Shaping a minibinder interface against ycf27

An aspartate at the start of a helix marks the binding site on the putative transcriptional regulator ycf27 from Micromonosporaceae, and beside it lies a largely nonpolar patch. Variants of a 93-residue minibinder were compared at this site, each against the best design so far, called the incumbent. All structures and effects on binding described here were computed rather than measured.

Target sequence: MAVIVVAEDEPDLLTVTERLLRRAGHTVTAVTDGAAAWEAVQRDRPDIVVSDINMPQLSGLELCRRIRDNPDTRLLPVILYSGALVPGDPGPGEVRATAVLNKPFLARELIDCVDKVLDAGHIDGQVPTAF

Starting binder sequence: MPLNDAKKIKEAAEKILAGEPGALLILYDLVVKVSPDVGDVGALIFAQVIDMVARTYRRGDKKEGKEILEKIEALIRKLGYNSPVDIFKKLLN

Folding the sequences together gives this model.
């Protein structure tokens, strides 16, 4: 059970993702852009961030970079969704994401990724786990 | 699948392709209702696929959208789901 910030610019997918994570027993703050996600991270102090890469205002890559650059949040686990099926996307590694989940994924894959990342935490300098 | 539900799925898919807000959530809920073997666990794939296809259609790149749907449809059929993917493929063709 964790506090999760979820960022996804498609509101209907956000609603579905929120429902699935809440059914799994998590508390969810759902936002539709990276700027709102950054504000929610600072306000809510979540246990994990789950974010789409392709978002308006602030991309998931830029969100992750801000999280890593702020001493108060630099160890916060971050899962990034890849909207294109691009294996080995160097962008998530360059911003030090904790894990990458390639779209499309099953709801079970999302839940399992969140649970594994929460259990393992984020280690500064790690290579992102690919799911 | 009841005929009324199939009509509602087609209508929702048309609205999603047109970019109408809320249509994708309606589609998600209908897929869960009419495909118990998919359930909540599997229905996220349908929503993601349709969103990806809808974005390609709005860009005018319908060939890419059709290719994405065909690949995902093949995967869904391998998983044993005889789901409303056929309806979406019809609409895109």
């Amino acid at each position: 059970m964790a506090v999760i910030v979820v960022a996804e610019d498609e509101p209907d997918l956000l609603t579905v993702t929120e429902r699935l994570l809440r059914r799994a027993g998590h508390t969810v703050t759902a936002v539709t852009d990276g700027a709102a996600a950054w504000e929610a991270v600072q306000r809510d102090r979540p246990d994990i961030v789950v974010s789409d890469i392709n978002m308006p205002q602030l991309s998931g890559l830029e969100l992750c970079r801000r999280i890593r650059d702020n001493p108060d949040t630099r160890l916060l686990p971050v899962i990034l969704y890849s909207g294109a099926l691009v294996p080995g996307d160097p962008g998530p590694g360059e911003v030090r994401a904790t894990a990458v989940l390639n779209k499309p994924f099953l709801a079970r894959e999302l839940i399992d990724c969140v649970d594994k990342v929460l259990d393992a935490g984020h280690i500064d300098g790690q290579v992102p786990t690919a799911f | 699948m009841p005929l009324n539900d199939a009509k509602k799925i087609k209508e929702a898919a048309e609205k999603i392709l047109a970019g109408e807000p809320g249509a994708l959530l309606i589609l998600y809920d209908l897929v869960v209702k009419v495909s118990p073997d998919v359930g909540d666990v599997g229905a996220l794939i349908f929503a993601q696929v349709i969103d990806m296809v809808a974005r390609t259609y709005r860009r005018g790149d319908k060939k890419e959208g059709k290719e994405i749907l065909e690949k995902i449809e093949a995967l869904i059929r391998k998983l044993g789901y005889n789901s409303p993917v056929d309806i979406f493929k019809k609409l895109l063709n």

In the starting design, the backbone of binder residues G22 to L25, at the entrance to helix 2, hydrogen-bonded to that aspartate, target D12. Binder helix 3 laid V41, L44, I45 and Q48 along the target segment from P104 to A107. Around these contacts, binder D29, D40 and R55 formed salt bridges with target R19, R23 and D9, respectively.

The first variant, D40→P, left predicted affinity about the same. The aspartate in binder helix 3 had paired with target R23, whereas proline only grazed R23 and A107. Elsewhere, binder R55 gained a salt bridge with target E8, so the lost pair may have been either minor or offset. The starting design remained the incumbent.

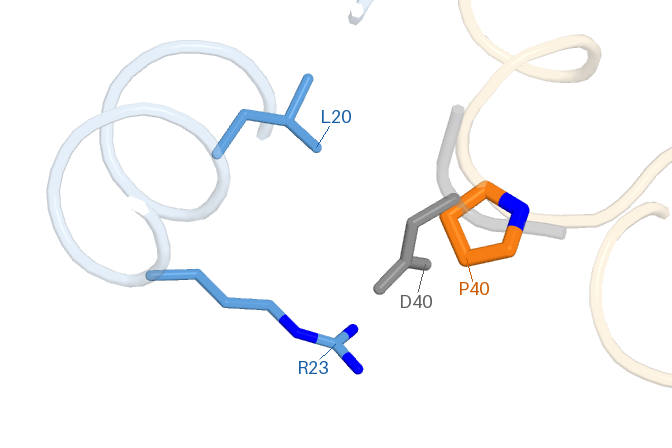
D40→P near target L20 and R23, with the old side chain in gray, the new one in orange and target residues in blue. These views use one predicted model apiece and draw its polar contacts as dashes; the text counts only contacts that most of the models share.

L25→I/Q48→I was predicted to weaken binding greatly. Binder L25 had lain against target D12 and T15, while Q48 had rested on target P104 and F105 and hydrogen-bonded to the F105 backbone. The variant could not be placed reliably on the target. Isoleucine cannot make the glutamine's hydrogen bond, but either edit could have caused the loss.

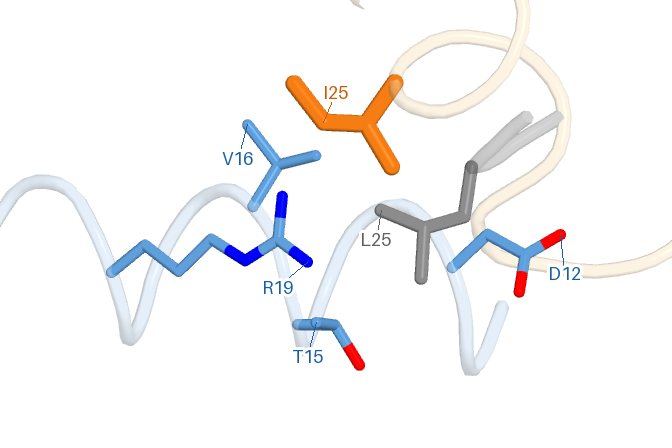
L25→I near target D12, T15, V16 and R19, with the variant laid onto the earlier design's pose.

With P2→N/Q48→L, the modelled interaction got weaker. Binder P2, in a loop, had made no lasting contact with the target, and the variant had no dependable binding arrangement. Suspicion therefore fell on position 48, where leucine offered similar bulk without an amide, although the two edits were not separated.

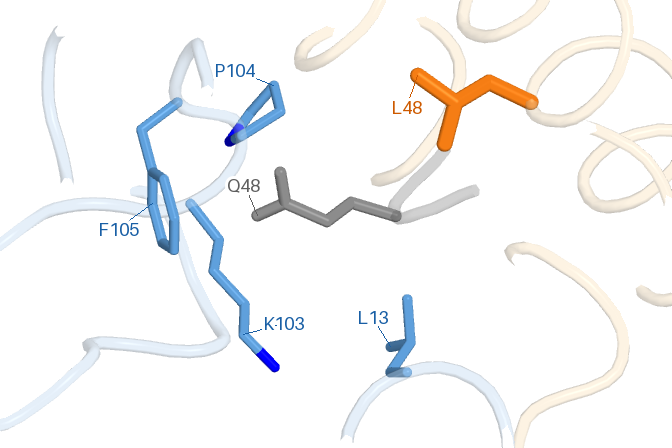
Q48→L near target L13, K103, P104 and F105, with the variant laid onto the earlier design's pose.

The calculation was roughly indifferent to Y28→W/A47→I, and neither edit was kept. In binder helix 2, tryptophan gave up the tyrosine's contact with target V16, and the neighboring D29 lost its salt bridge. In helix 3, isoleucine pressed against target D12 and L13, where alanine had only brushed L13, and binder A43 and L44 now reached V16. Gains and losses seemed to balance.

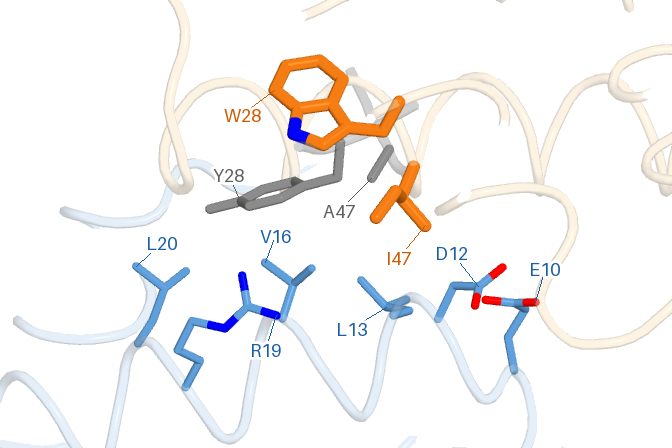
Y28→W/A47→I with target E10, D12, L13, V16, R19 and L20.

Predicted affinity was lower for Q48→M alone. Methionine is about as long and flexible as glutamine, but it cannot replace the amide's hydrogen bond to the backbone of target F105. No trustworthy complex emerged, so the role of that bond was an inference, though one consistent with the isoleucine and leucine variants.

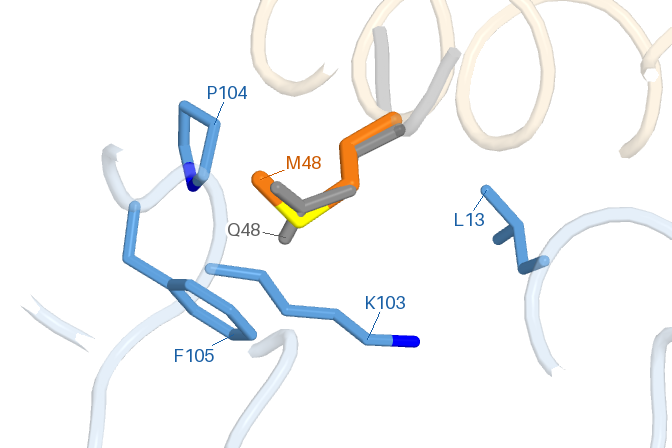
Q48→M with target L13, K103, P104 and F105.

G22→H was disfavored by the calculation. Binder G22 sat in the loop leading into helix 2, with its backbone bonded to target D12, and the histidine variant's position on the target was uncertain. Glycine can adopt backbone angles that strain other residues, and it takes little room. Either property may have helped this turn fit around the aspartate.

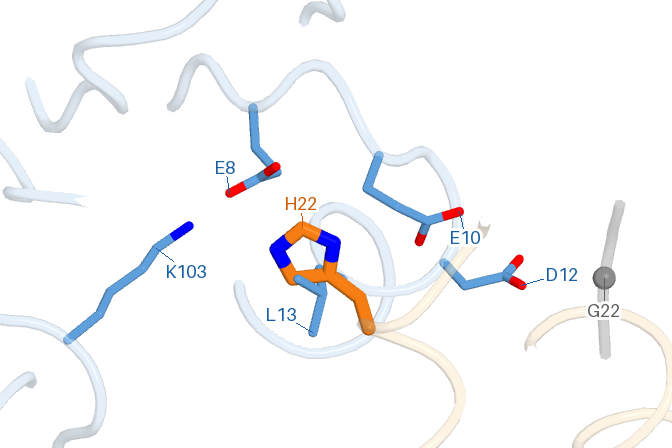
G22→H near target E8, E10, D12, L13 and K103, with the variant laid onto the earlier design's pose.

V41→D/I45→F was predicted to strengthen binding greatly, and this variant became the incumbent. Binder V41 had formed a main-chain hydrogen bond with target A107. Aspartate instead nestled against target L106 and R108, hydrogen-bonded to the backbone of A107 and R108, and formed a salt bridge with R108. A carboxylate suits such a spot, because the first turn of a helix exposes unpaired backbone NH groups. Phenylalanine at binder position 45 kept the isoleucine's contacts with target P104 and L106 but not F105. The contacts pointed toward the aspartate, but this comparison alone could not divide the credit.

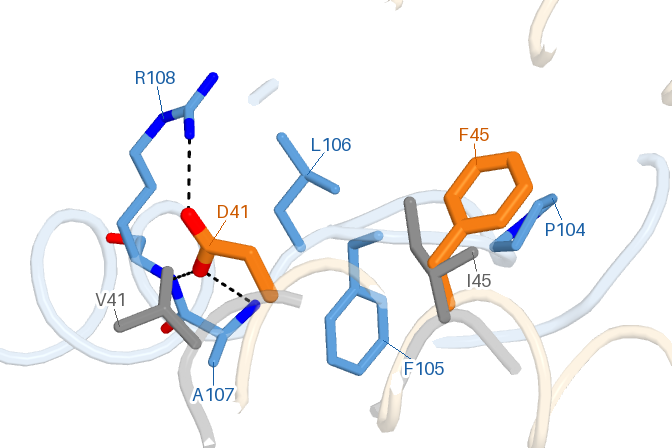
V41→D/I45→F with target P104, F105, L106, A107 and R108.

Y28→F made the modelled interaction far weaker. Binder Y28 had leaned on target V16, and without its hydroxyl group no reliable complex was obtained. The contacts did not explain this, since phenylalanine should pack against valine in much the same way, and tryptophan had been tolerated here alongside A47→I.

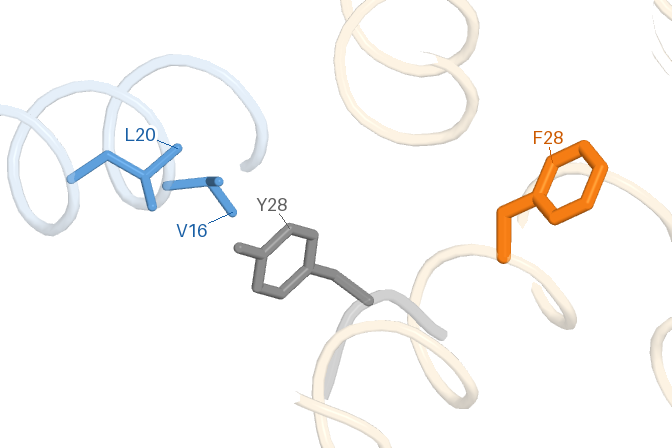
Y28→F near target V16 and L20, with the variant laid onto the earlier design's pose.

After L44→M/F45→V, predicted affinity was essentially unchanged, and the incumbent stayed. Methionine covered target F105 and A107 as leucine had, and valine touched target P104 and L106 as phenylalanine had. These helix 3 positions appeared to accept nonpolar side chains of different shapes, with no strict need for an aromatic ring at 45.

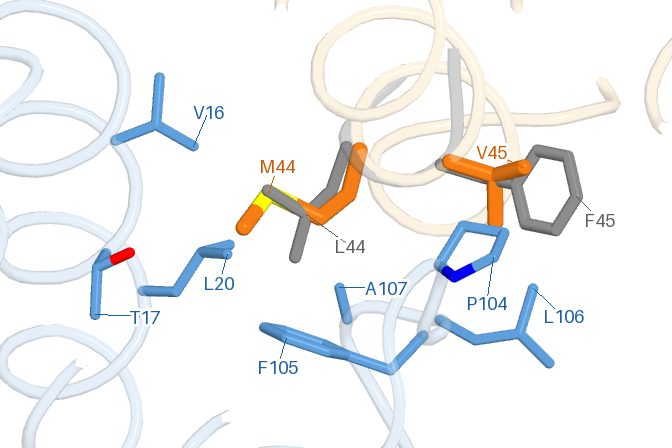
L44→M/F45→V with target V16, T17, L20 and P104 to A107.

The single edit D41→M was predicted to weaken binding. Methionine lay against target A107 and R108 and made a main-chain hydrogen bond to A107, as the original valine had. The salt bridge and the bond to the R108 backbone were gone, however. With position 41 now isolated, the result suggested that the carboxylate supplied something nonpolar packing could not.

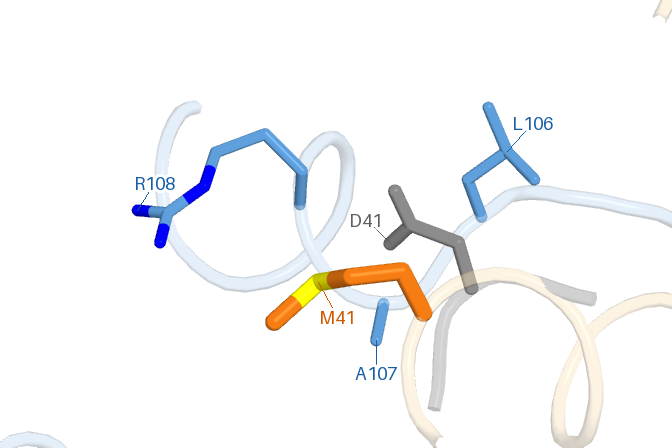
D41→M with target L106, A107 and R108.

For D41→Y/F45→V, predicted affinity was lower. Tyrosine behaved much like methionine, touching target A107 and R108 without pairing with the arginine's charge, while valine preserved the contacts with target P104 and L106. Because valine at 45 had been tolerated in another pairing, losing the binder's aspartate was the likelier cause.

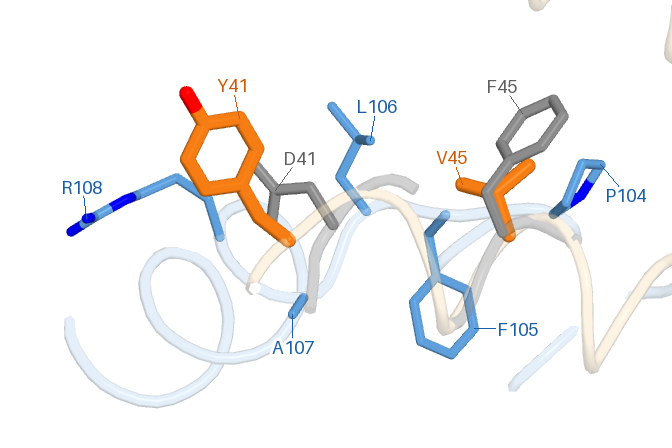
D41→Y/F45→V with target P104, F105, L106, A107 and R108.

The calculation strongly disfavored L25→Y/Y28→F. Both edits lay in binder helix 2, where L25 had met target D12 and T15 and Y28 had met target V16. The variant found no convincing placement. Since Y28→F had been very damaging by itself, little could be concluded about tyrosine at 25.

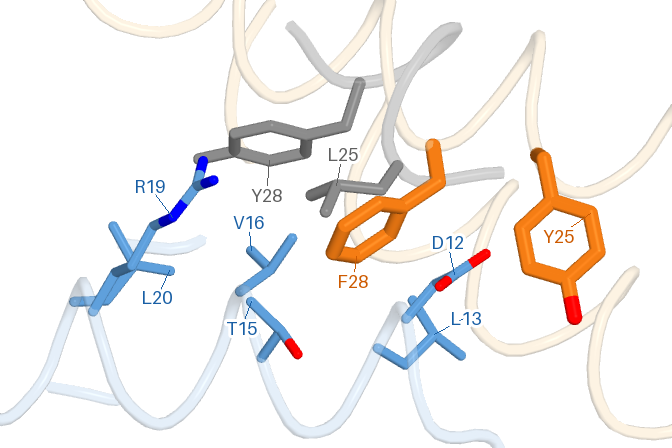
L25→Y/Y28→F near target D12, L13, T15, V16, R19 and L20, with the variant laid onto the earlier design's pose.

Predicted affinity was far higher with G65→A, which joined D41 and F45 in a new incumbent. Neither glycine nor alanine at this position in binder helix 4 made a consistent target contact, although binder F45 now also rested on target F105. Alanine favors a helix more than glycine does, so it may have steadied the fold behind the binding face. The contacts alone did not account for so large an effect.

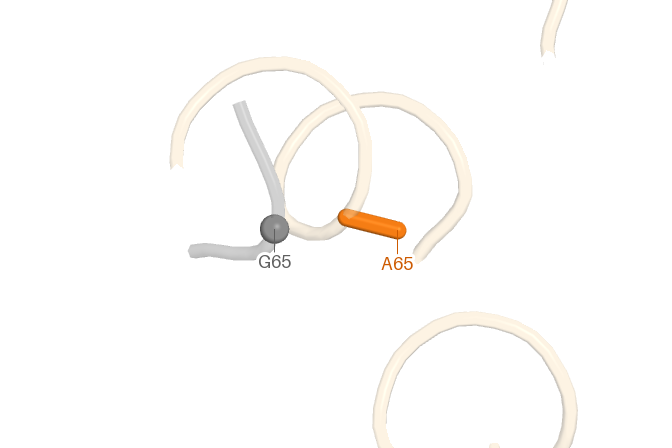
G65→A, with no target residue close enough to be drawn.

The modelled interaction got much weaker with Q48→Y/R55→Y. Tyrosine at binder position 48 still touched target P104 but lost both the packing and the hydrogen bond with F105. Tyrosine at 55 offered nothing in place of the salt bridge to target D9. The binder also shifted, and its L25 came away from target D12. Either lost polar link could have contributed.

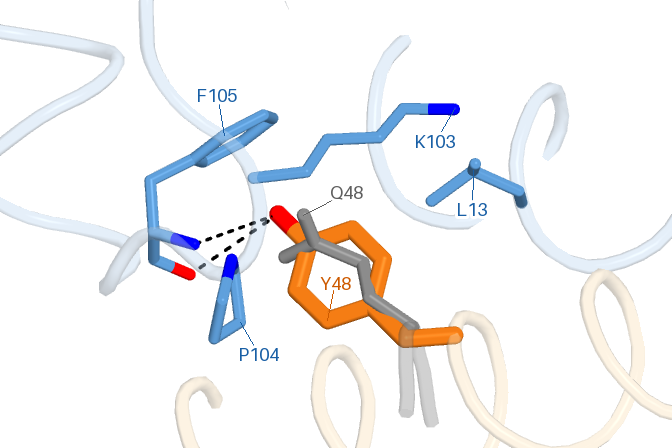
Q48→Y with target L13, K103, P104 and F105.

Y28→N was strongly disfavored by the calculation. The short, polar asparagine lost the contact with target V16 and only skimmed D12. The binder settled in a different position, where its G22 and L24 no longer hydrogen-bonded to target D12. The tyrosine may therefore have helped to seat helix 2, a role beyond its own modest contact.

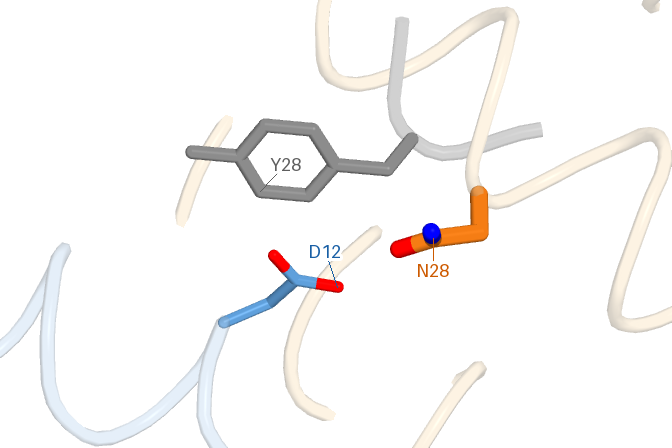
Y28→N near target D12, with the old binder laid onto the new pose.

A23→K lowered predicted affinity sharply. In the incumbent, this alanine at the start of binder helix 2 made only glancing contact with target D12, whereas the lysine's backbone hydrogen-bonded to it. That apparent gain left the outcome unexplained. A positive charge beside an acidic target residue might have looked attractive, but no salt bridge appeared.

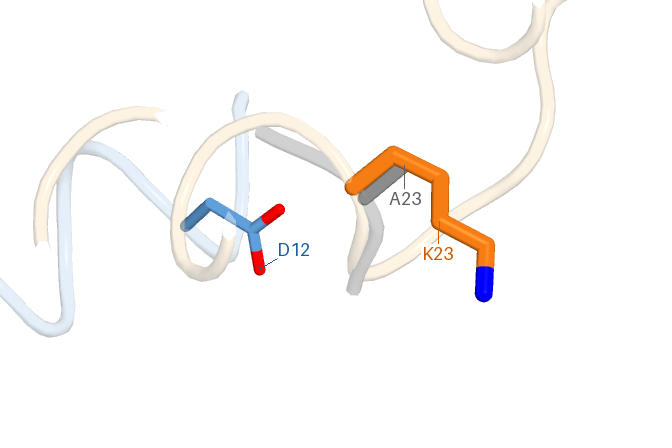
A23→K with target D12.

L24→G/D41→Y was predicted to weaken binding severely, and the variant could not be positioned with confidence. Binder L24 had fitted against target E10, D12 and L13 while its backbone bonded to D12. Glycine removed that side chain and may have loosened the helix, while tyrosine removed the carboxylate facing target R108. Both ends of the interface were probably compromised, though the glycine was never examined alone.

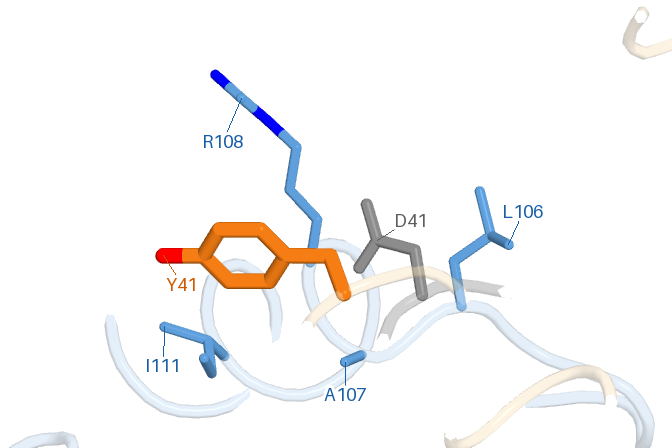
D41→Y with target L106, A107, R108 and I111.

With L44→K/K71→R, predicted affinity was far lower. Lysine at binder position 44 retained the leucine's contacts with target F105 and A107, reached L20 and hydrogen-bonded to T17. Binder position 71 only brushed target L85 before and after. The likeliest explanation was the cost of burying a charge among nonpolar residues, although the arginine could not be ruled out.

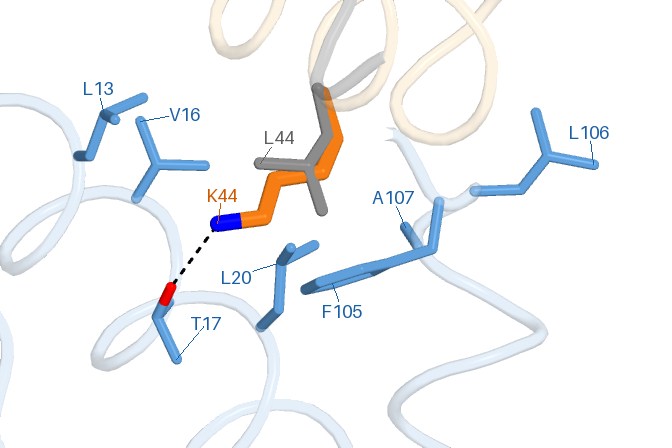
L44→K with target L13, V16, T17, L20, F105, L106 and A107.

The best design overall carried V41→D/I45→F/G65→A. Its predicted affinity was far higher than that of the starting design, and its interface was modelled with confidence.

Final binder sequence: MPLNDAKKIKEAAEKILAGEPGALLILYDLVVKVSPDVGDDGALFFAQVIDMVARTYRRGDKKEAKEILEKIEALIRKLGYNSPVDIFKKLLN

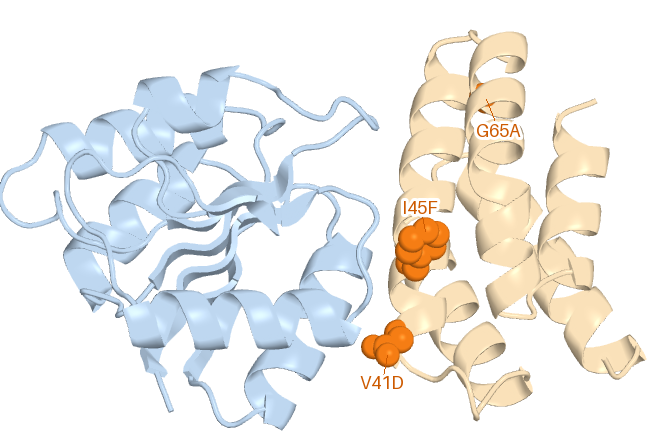
The whole final complex, with the target in pale blue, the binder in pale orange and the side chains that differ from the start as orange spheres.

Taken together, the predictions favored a binder with polar anchors around a nonpolar center. At one end, the backbone at the entrance to binder helix 2 held target D12, with glycine at 22, alanine at 23, leucines at 24 and 25 and tyrosine at 28. At the other, aspartate at binder position 41 met the backbone of target A107 and R108 and the charge of R108. Between them, binder positions 44 and 45 suited nonpolar side chains, with some freedom of shape, and position 48 suited a glutamine able to bond to the backbone of target F105. Away from the interface, alanine was preferred to glycine at binder position 65.

The calculations argued against histidine at 22, lysine at 23, phenylalanine or asparagine at 28, and nonpolar or aromatic replacements at 41 and 48. Less directly, since the evidence came from paired edits, they also argued against removing the side chain at 24 or placing a charge at 44. Of the binder's charge pairs, the one with target R23 appeared dispensable, whereas the predictions favored keeping the aspartate that faced target R108.